YyaT is an uncharacterized protein from Bacillus subtilis, and the sequence used here may cover just one domain of it. The site addressed by this nanobody (VHH) combines the target's N-terminal strand with a neighbouring helix that carries both nonpolar and charged side chains.

Target sequence: MNIKRITTEADLHEALKIRRGVFIEEQHVSEADEFDEFDTLQEQCQHILVYHENQPVGTGRARIVGHTAKLERICILKPYRKYGLGKIIVSGLEEIMKEKGLTSYKLHGQTQAAGFYQKLGYQISSQEFMEDGIPHVLMTKEISRNIT

Starting nanobody: DVQLVESGGGLVQPGGSLRLSCAASGRTSSIFAMGWFRQAPGKEREFIGAIFWGEGTAYYALSEKGRFTISRDNSKNTLYLQMNSLRPEDTAVYYCAADGFSLSSREGDYDYWGQGTLVTVSS

This is the structural model for those sequences.
């Protein structure tokens, strides 16, 4: 099991291929809705790859939105969802954004996945809404500023 | 540049416990993850586990059976390995490693290494 922050265009391309497999091919999101201007290596846009047996199988993205880290595009290729890799993706994105000094985190979680994010310290912070035809909730997390 | 120094190794009887420390110095704010490896005589270096340095979640080798716990204290820039229920096959040189970009089970993905501390488990 290996996870790394993406710093090269080649690795970003691998992440986009994983997202195509999950969001476009499996979930039927349109290409125009899936890929956007945040698919870059600019400082505000951070990306992670996760590997299983040396194969890139999952990814996630985090953006700085005001003073909040927004986690998005978290996905794992279907055969690899049984290995607990989602937790390591979220933890890796949080590690990157903690390094940048961010203490507030948010994501749009599919309602059926809310329990997964709650185990990671996220709380439901909205009523359910539809995004791309799937029920979602806003989920938020604050990391304590207590130094000790 | 990051410097890592392991300590806490020694001779311990089977069934005993030992806590290893790895003190980090230099550009420690650039560390993304740290890990523990070990190398028994005549064997390849073996992954034990790794931790996100700031966030603090630890991950262990699939072969690990819950006898070892990785933790860190960022205020002391120190990584720990708590080893319990030690067995003769745990005899090895134990190394800490750090990397600025990855958390990995592969030793080749870590840029910084300590010199190692010897643990001998013997009756």
């Amino acid at each position: 099991m290996n996870i790394k922050r993406i710093t090269t265009e080649a690795d970003l391309h691998e992440a986009l291929k994983i997202r195509r497999g999950v969001f476009i091919e499996e979930q039927h999101v349109s290409e125009a809705d899936e890929f956007d201007e945040f698919d870059t290596l600019q400082e505000q846009c951070q990306h992670i790859l996760v590997y299983h047996e040396n194969q890139p199988v999952g990814t996630g993205r985090a953006r700085i939105v005001g003073h909040t880290a927004k986690l998005e595009r978290i996905c794992i290729l279907k055969p690899y969802r049984k290995y607990g890799l989602g937790k390591i993706i979220v933890s890796g994105l949080e590690e990157i954004m903690k390094e940048k000094g961010l203490t507030s985190y948010k994501l749009h979680g599919q309602t059926q996945a809310a329990g997964f994010y709650q185990k990671l310290g996220y709380q439901i912070s909205s009523q359910e809404f539809m995004e791309d035809g799937i029920p979602h909730v806003l989920m938020t997390k604050e990391i304590s500023r207590n130094i000790t | 540049d990051v410097q890592l120094v392991e300590s806490g190794g020694g001779l311990v009887q089977p069934g005993g416990s030992l806590r290893l420390s790895c003190a980090a110095s230099g550009r420690t704010s650039s560390i993304f993850a740290m890990g523990w490896f070990r190398q028994a005589p005549g064997k390849e270096r073996e992954f034990i586990g790794a931790i996100f340095w700031g966030e603090g979640t630890a991950y262990y080798a699939l072969s690990e059976k819950g006898r070892f716990t990785i933790s860190r204290d960022n205020s002391k820039n120190t990584l720990y390995l708590q080893m319990n229920s030690l067995r003769p096959e745990d005899t090895a040189v134990y190394y800490c490693a750090a990397d600025g970009f990855s958390l990995s089970s592969r030793e080749g993905d870590y840029d910084y290494w300590g010199q190692g501390t010897l643990v001998t488990v013997s009756s």

All structures and binding outcomes here are in silico predictions from a model's view of the interface, not measurements. Residues are numbered sequentially along each chain rather than by an antibody scheme.

At the start, the binder's CDR2 and Phe32 of CDR1 lie against the target helix between Ile88 and Ile96, while CDR3 pairs backbone to backbone with target Ile3 and Arg5. Each round applies one or more swaps to the reference, meaning the best design so far, and is judged against it.

Round 1 makes the swap E55S in CDR2. Binder Glu55 rests against target Ser91 and Glu95, hydrogen-bonds to Ser91 and has a backbone hydrogen bond to Glu95, but sits near the like charge of Glu94. The variant ranks far worse and is dropped. The model cannot place it reliably, so the reason is only a guess: serine may be too small to cover this part of the helix.

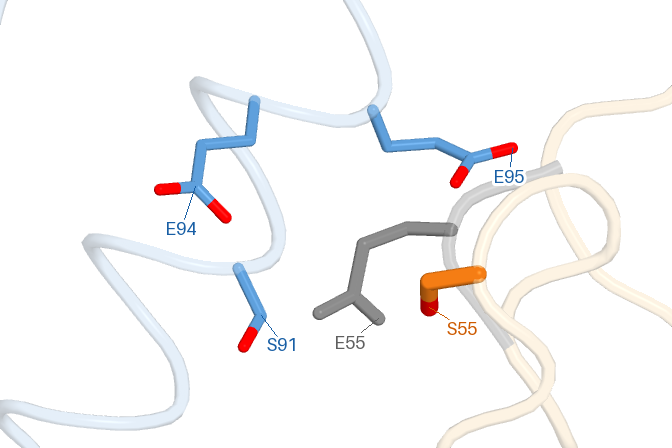
E55S beside target Ser91, Glu94 and Glu95, with the old side chain in gray, the new one in orange and target residues in blue. Each close-up shows one of several predicted models, with close polar atoms joined by dashes; the text goes by what most predictions agree on, which may be fewer bonds.

Round 2 tries F52R, also in CDR2, where Phe52 lies across target Ile3, Ile88, Ser91, Gly92 and Glu95. The swap is predicted to impair binding severely. No dependable pose emerges, plausibly because a flexible, charged arginine is a poor match for the largely nonpolar patch between strand and helix.

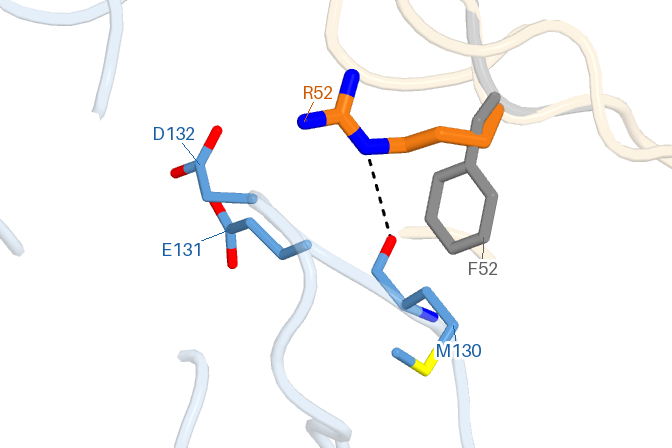
F52R, with the old binder laid onto the new pose and target Met130, Glu131 and Asp132 drawn.

In round 3, T57V replaces a CDR2 threonine that only grazes target Lys87 and Ser91. It slightly underperforms in silico and is not kept. Valine is just as peripheral, but binder Glu55 loses its hydrogen bond to Ser91 and sits closer to the target's acidic residues, and binder Tyr59 leaves Met1. The small cost may therefore be indirect.

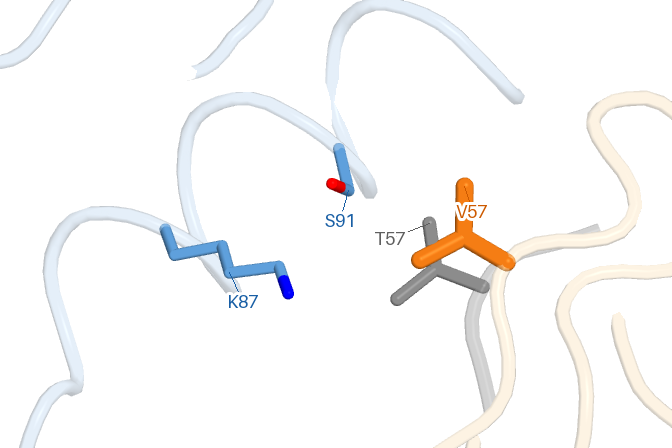
T57V with target Lys87 and Ser91.

Round 4 uses E55I, again removing the glutamate that bonds to target Ser91 and lies near Glu94. This design ranks better and becomes the reference. Ile55 settles against target Ser91, Glu94 and Lys98 and retains the backbone bond to Glu95. It probably relieves charge repulsion while supplying the bulk that serine lacks, since the carbon stems of glutamate and lysine offer a useful nonpolar surface.

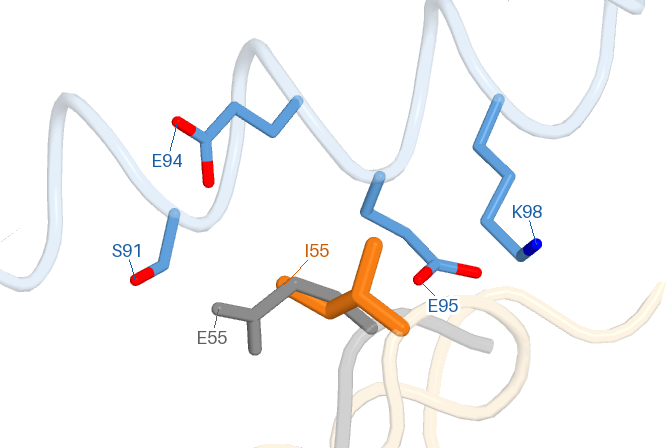
E55I with target Ser91, Glu94, Glu95 and Lys98.

Round 5 brings F52T to the binder ring that now covers target Ile3, Ser91, Gly92 and Glu95. By the model, the result is far less likely to bind, and its position on the target is uncertain. Together with the arginine result, this suggests a need for a broad nonpolar side chain, which can lie close to the helix where Gly92 leaves room.

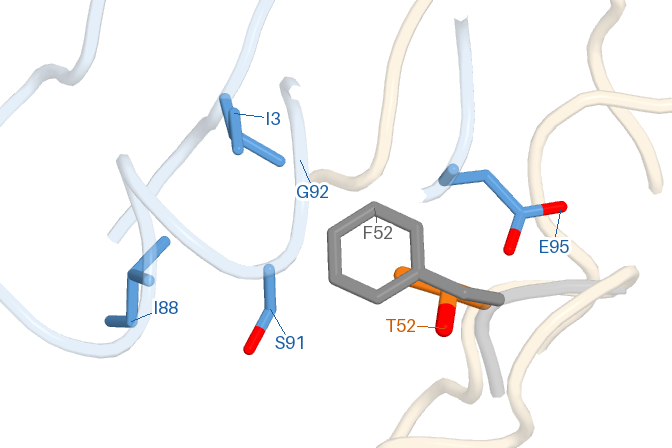
F52T with target Ile3, Ile88, Ser91, Gly92 and Glu95.

Round 6 combines G54H/F101L. In CDR2, Gly54 offers only a backbone hydrogen bond to target Glu95; in CDR3, Phe101 pairs with the backbone of target Arg5 and leans on Arg5 and Thr7. The pair outperforms the reference by a wide margin in silico, and both swaps are carried forward. His54 adds a side-chain hydrogen bond to Glu95 and a backbone bond to Lys98, and nestles against Glu95, Lys98 and Glu99. Leu101 keeps the Arg5 contacts but not Thr7, and binder Ser102 loses touch with Lys4. Wider coverage of the helix is a plausible cause, though this round cannot divide the credit.

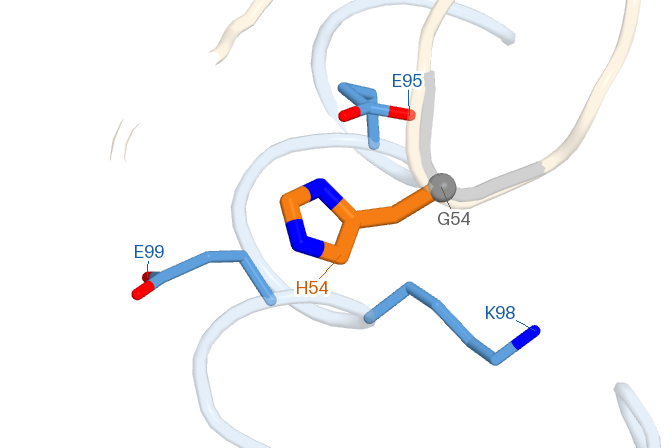
G54H with target Glu95, Lys98 and Glu99.

Round 7 tests D109Q in CDR3, where Asp109 hydrogen-bonds to target Asn2. Predicted binding is essentially unchanged, so the reference stands. Gln109 hardly reaches Asn2, while new contacts appear elsewhere, including a bond from binder Ser104 to the backbone of target Met1. Either the Asn2 bond matters little or these gains offset it.

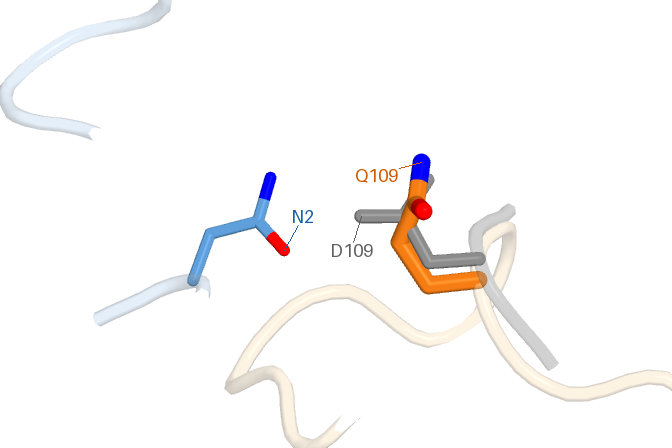
D109Q with target Asn2.

Round 8 introduces S105E at a CDR3 serine that hydrogen-bonds to the backbone of target Met1, partly through its own backbone. The design ranks slightly better and takes over as the reference. Glu105 preserves those bonds and also lies against Met1, although binder Asp109 loses its bond to Asn2. The longer side chain may add a little contact at the strand's tip.

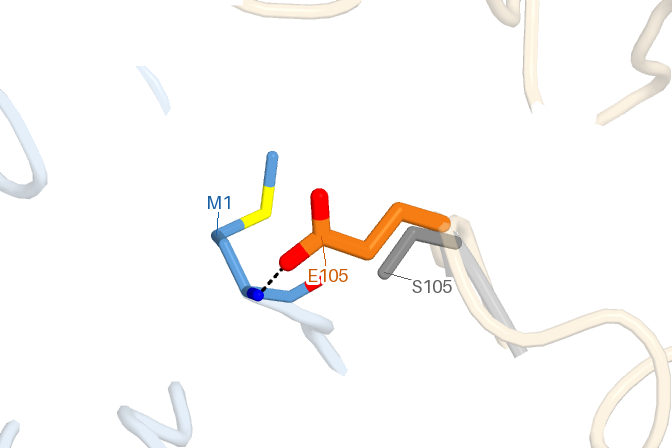
S105E with target Met1.

In round 9, H54G restores the binder's original glycine in place of the histidine that contacts target Glu95, Lys98 and Glu99. The reversal is predicted to impair binding, and His54 stays. Only the backbone bond to Glu95 survives at this position, and binder Arg106 loses its hydrogen bond to target Asn54. Because Leu101 is still present, the comparison supports a contribution from histidine itself, while leaving the value of leucine open.

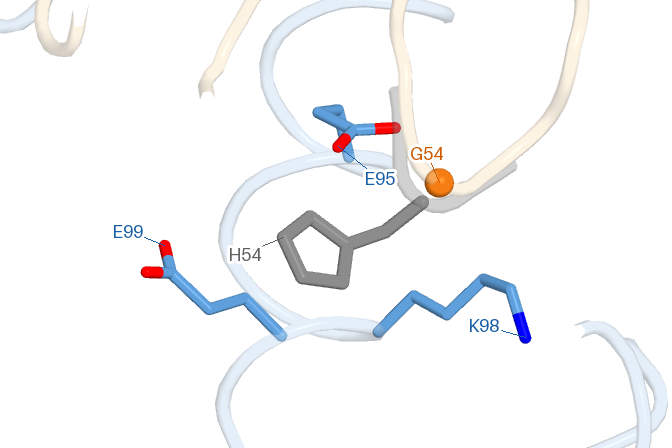
H54G with target Glu95, Lys98 and Glu99.

Round 10 applies H54R/I55K to neighbours that together cover target Ser91, Glu94, Glu95, Lys98 and Glu99. It ranks far worse, even though Arg54 forms a salt bridge with target Glu95 and Lys55 forms one with Glu94. Lys55 no longer lies against Ser91, Glu95 or Lys98 and approaches the like charge of target Lys141; binder Tyr59 and Arg106 also lose contacts. Exposed salt bridges may not repay the lost packing, but neither swap can be blamed alone.

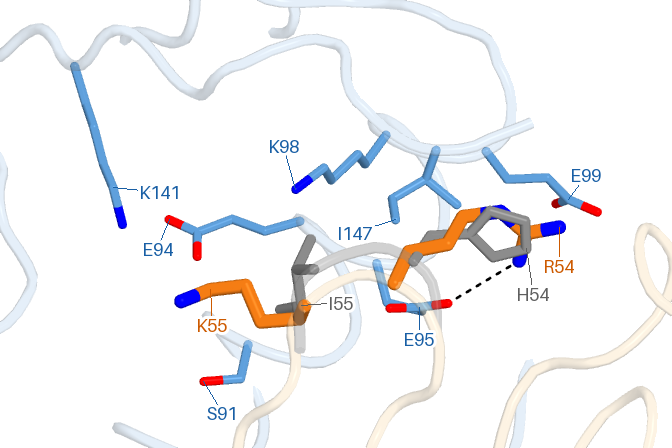
H54R/I55K with target Ser91, Glu94, Glu95, Lys98, Glu99, Lys141 and Ile147.

Round 11 moves to CDR1 with S29N, at a serine that just brushes target Glu99. The variant comes out about level with the reference and is not adopted. Asn29 gains a hydrogen bond to Glu99, while packing is lost between binder Tyr59 and target Lys87 and between binder Glu105 and target Met1. A bond at the rim competes with water and probably adds little.

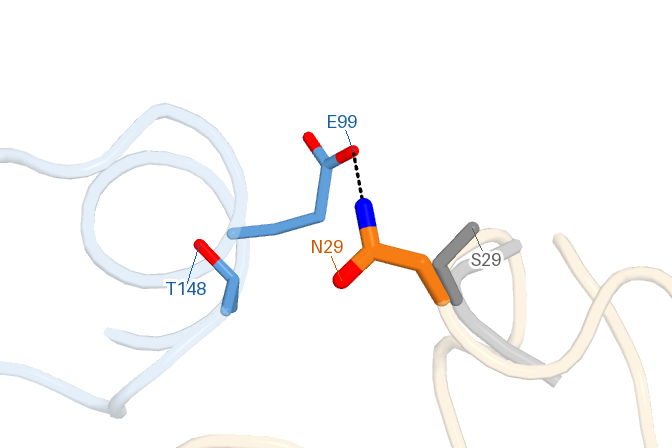
S29N with target Glu99 and Thr148.

Round 12 pairs W53E/D109A. Binder Trp53 in CDR2 makes a backbone hydrogen bond to target Glu95, and Asp109 is by now only in faint contact with target Asn2. The model finds this design far less likely to bind and gives it no trustworthy pose. A new acid near Glu95, or loss of a tryptophan that may shape CDR2, could be responsible, although the alanine's effect cannot be separated out.

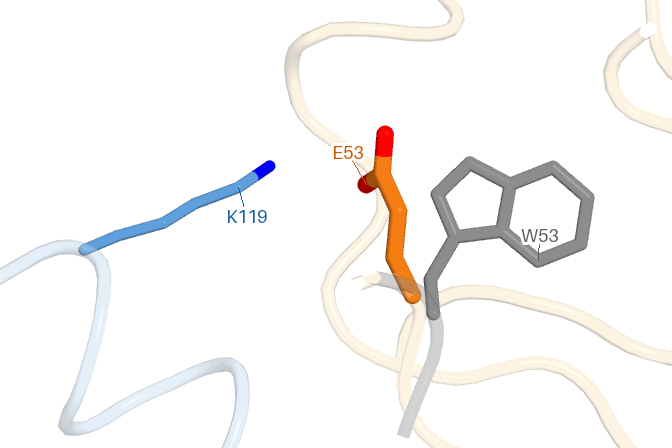
W53E, with the old binder laid onto the new pose and target Lys119 drawn.

Round 13 makes the swap H54Q, replacing the ring that hydrogen-bonds to target Glu95 and rests on Glu95, Lys98 and Glu99. It underperforms in silico. Gln54 keeps the backbone bonds and packing partners, but its side chain bonds to target Asn146 instead of Glu95, and binder Tyr59 and Arg106 lose contacts. As with glycine, the result suggests that histidine's particular fit to Glu95 matters.

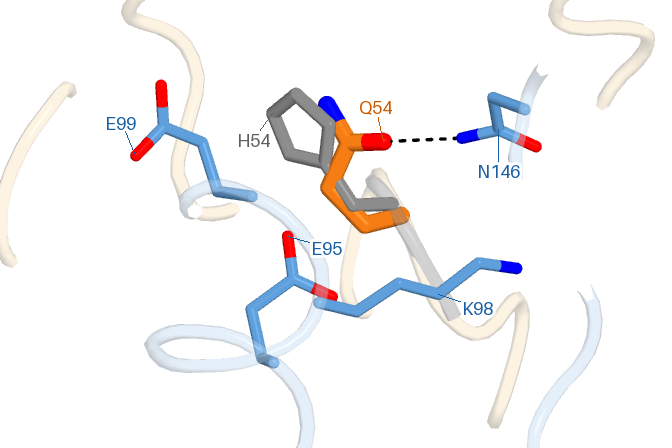
H54Q with target Glu95, Lys98, Glu99 and Asn146.

Round 14 tries I55Y where binder Ile55 sits among target Ser91, Glu94, Glu95 and Lys98. The design ranks worse and is set aside. Tyr55 hydrogen-bonds to target Glu94 and Lys141 and reaches Ile143, but leaves Ser91 and Lys98. Backbone bonds from binder His54 to Lys98 and from binder Glu105 to Met1 also disappear, so the ring may be too large to let the binder seat as before.

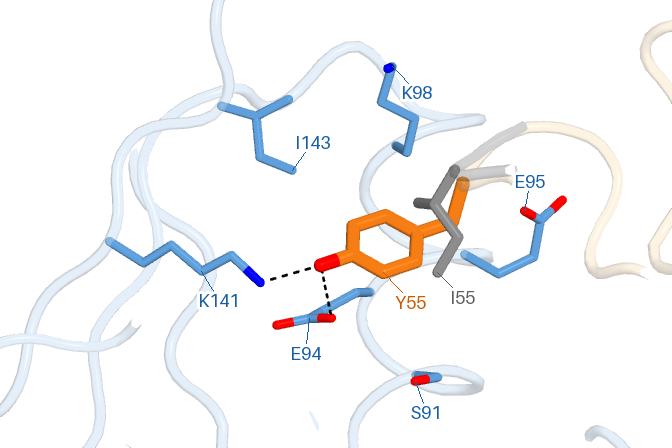
I55Y with target Ser91, Glu94, Glu95, Lys98, Lys141 and Ile143.

The best design overall is the one from round 8, carrying G54H/E55I/F101L/S105E. It ranks far better than the start, and its interface is modelled with confidence.

Final nanobody: DVQLVESGGGLVQPGGSLRLSCAASGRTSSIFAMGWFRQAPGKEREFIGAIFWHIGTAYYALSEKGRFTISRDNSKNTLYLQMNSLRPEDTAVYYCAADGLSLSEREGDYDYWGQGTLVTVSS

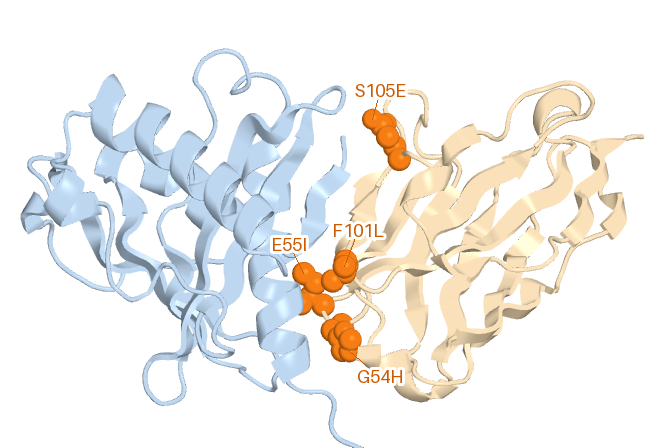
The whole final complex, with the target in pale blue, the binder in pale orange and side chains that differ from the start as orange spheres.

For this target, the predictions favor a binder whose CDR2 fits closely along the helix. That means a broad nonpolar ring at binder position 52 over target Ile3 and Gly92, a histidine at 54 bonding to target Glu95, and a medium-sized aliphatic side chain at 55 among target Ser91, Glu94 and Lys98. Binder Phe32, Trp53 and Tyr59 complete this face, though none is varied alone. CDR3 holds the target's N-terminal strand through the backbone of positions 101, 103 and 105, with leucine accommodated at 101 and glutamate slightly preferred to serine at 105. Polar swaps at binder positions 29 and 109 make little predicted difference.

The predictions argue against small or charged replacements for Phe52, glycine or glutamine at 54, and very small or bulky aromatic residues at 55. They also disfavor the W53E/D109A pair and putting positive charges at both 54 and 55. Despite the glutamates on this helix, a snug fit appears to count for more than added salt bridges.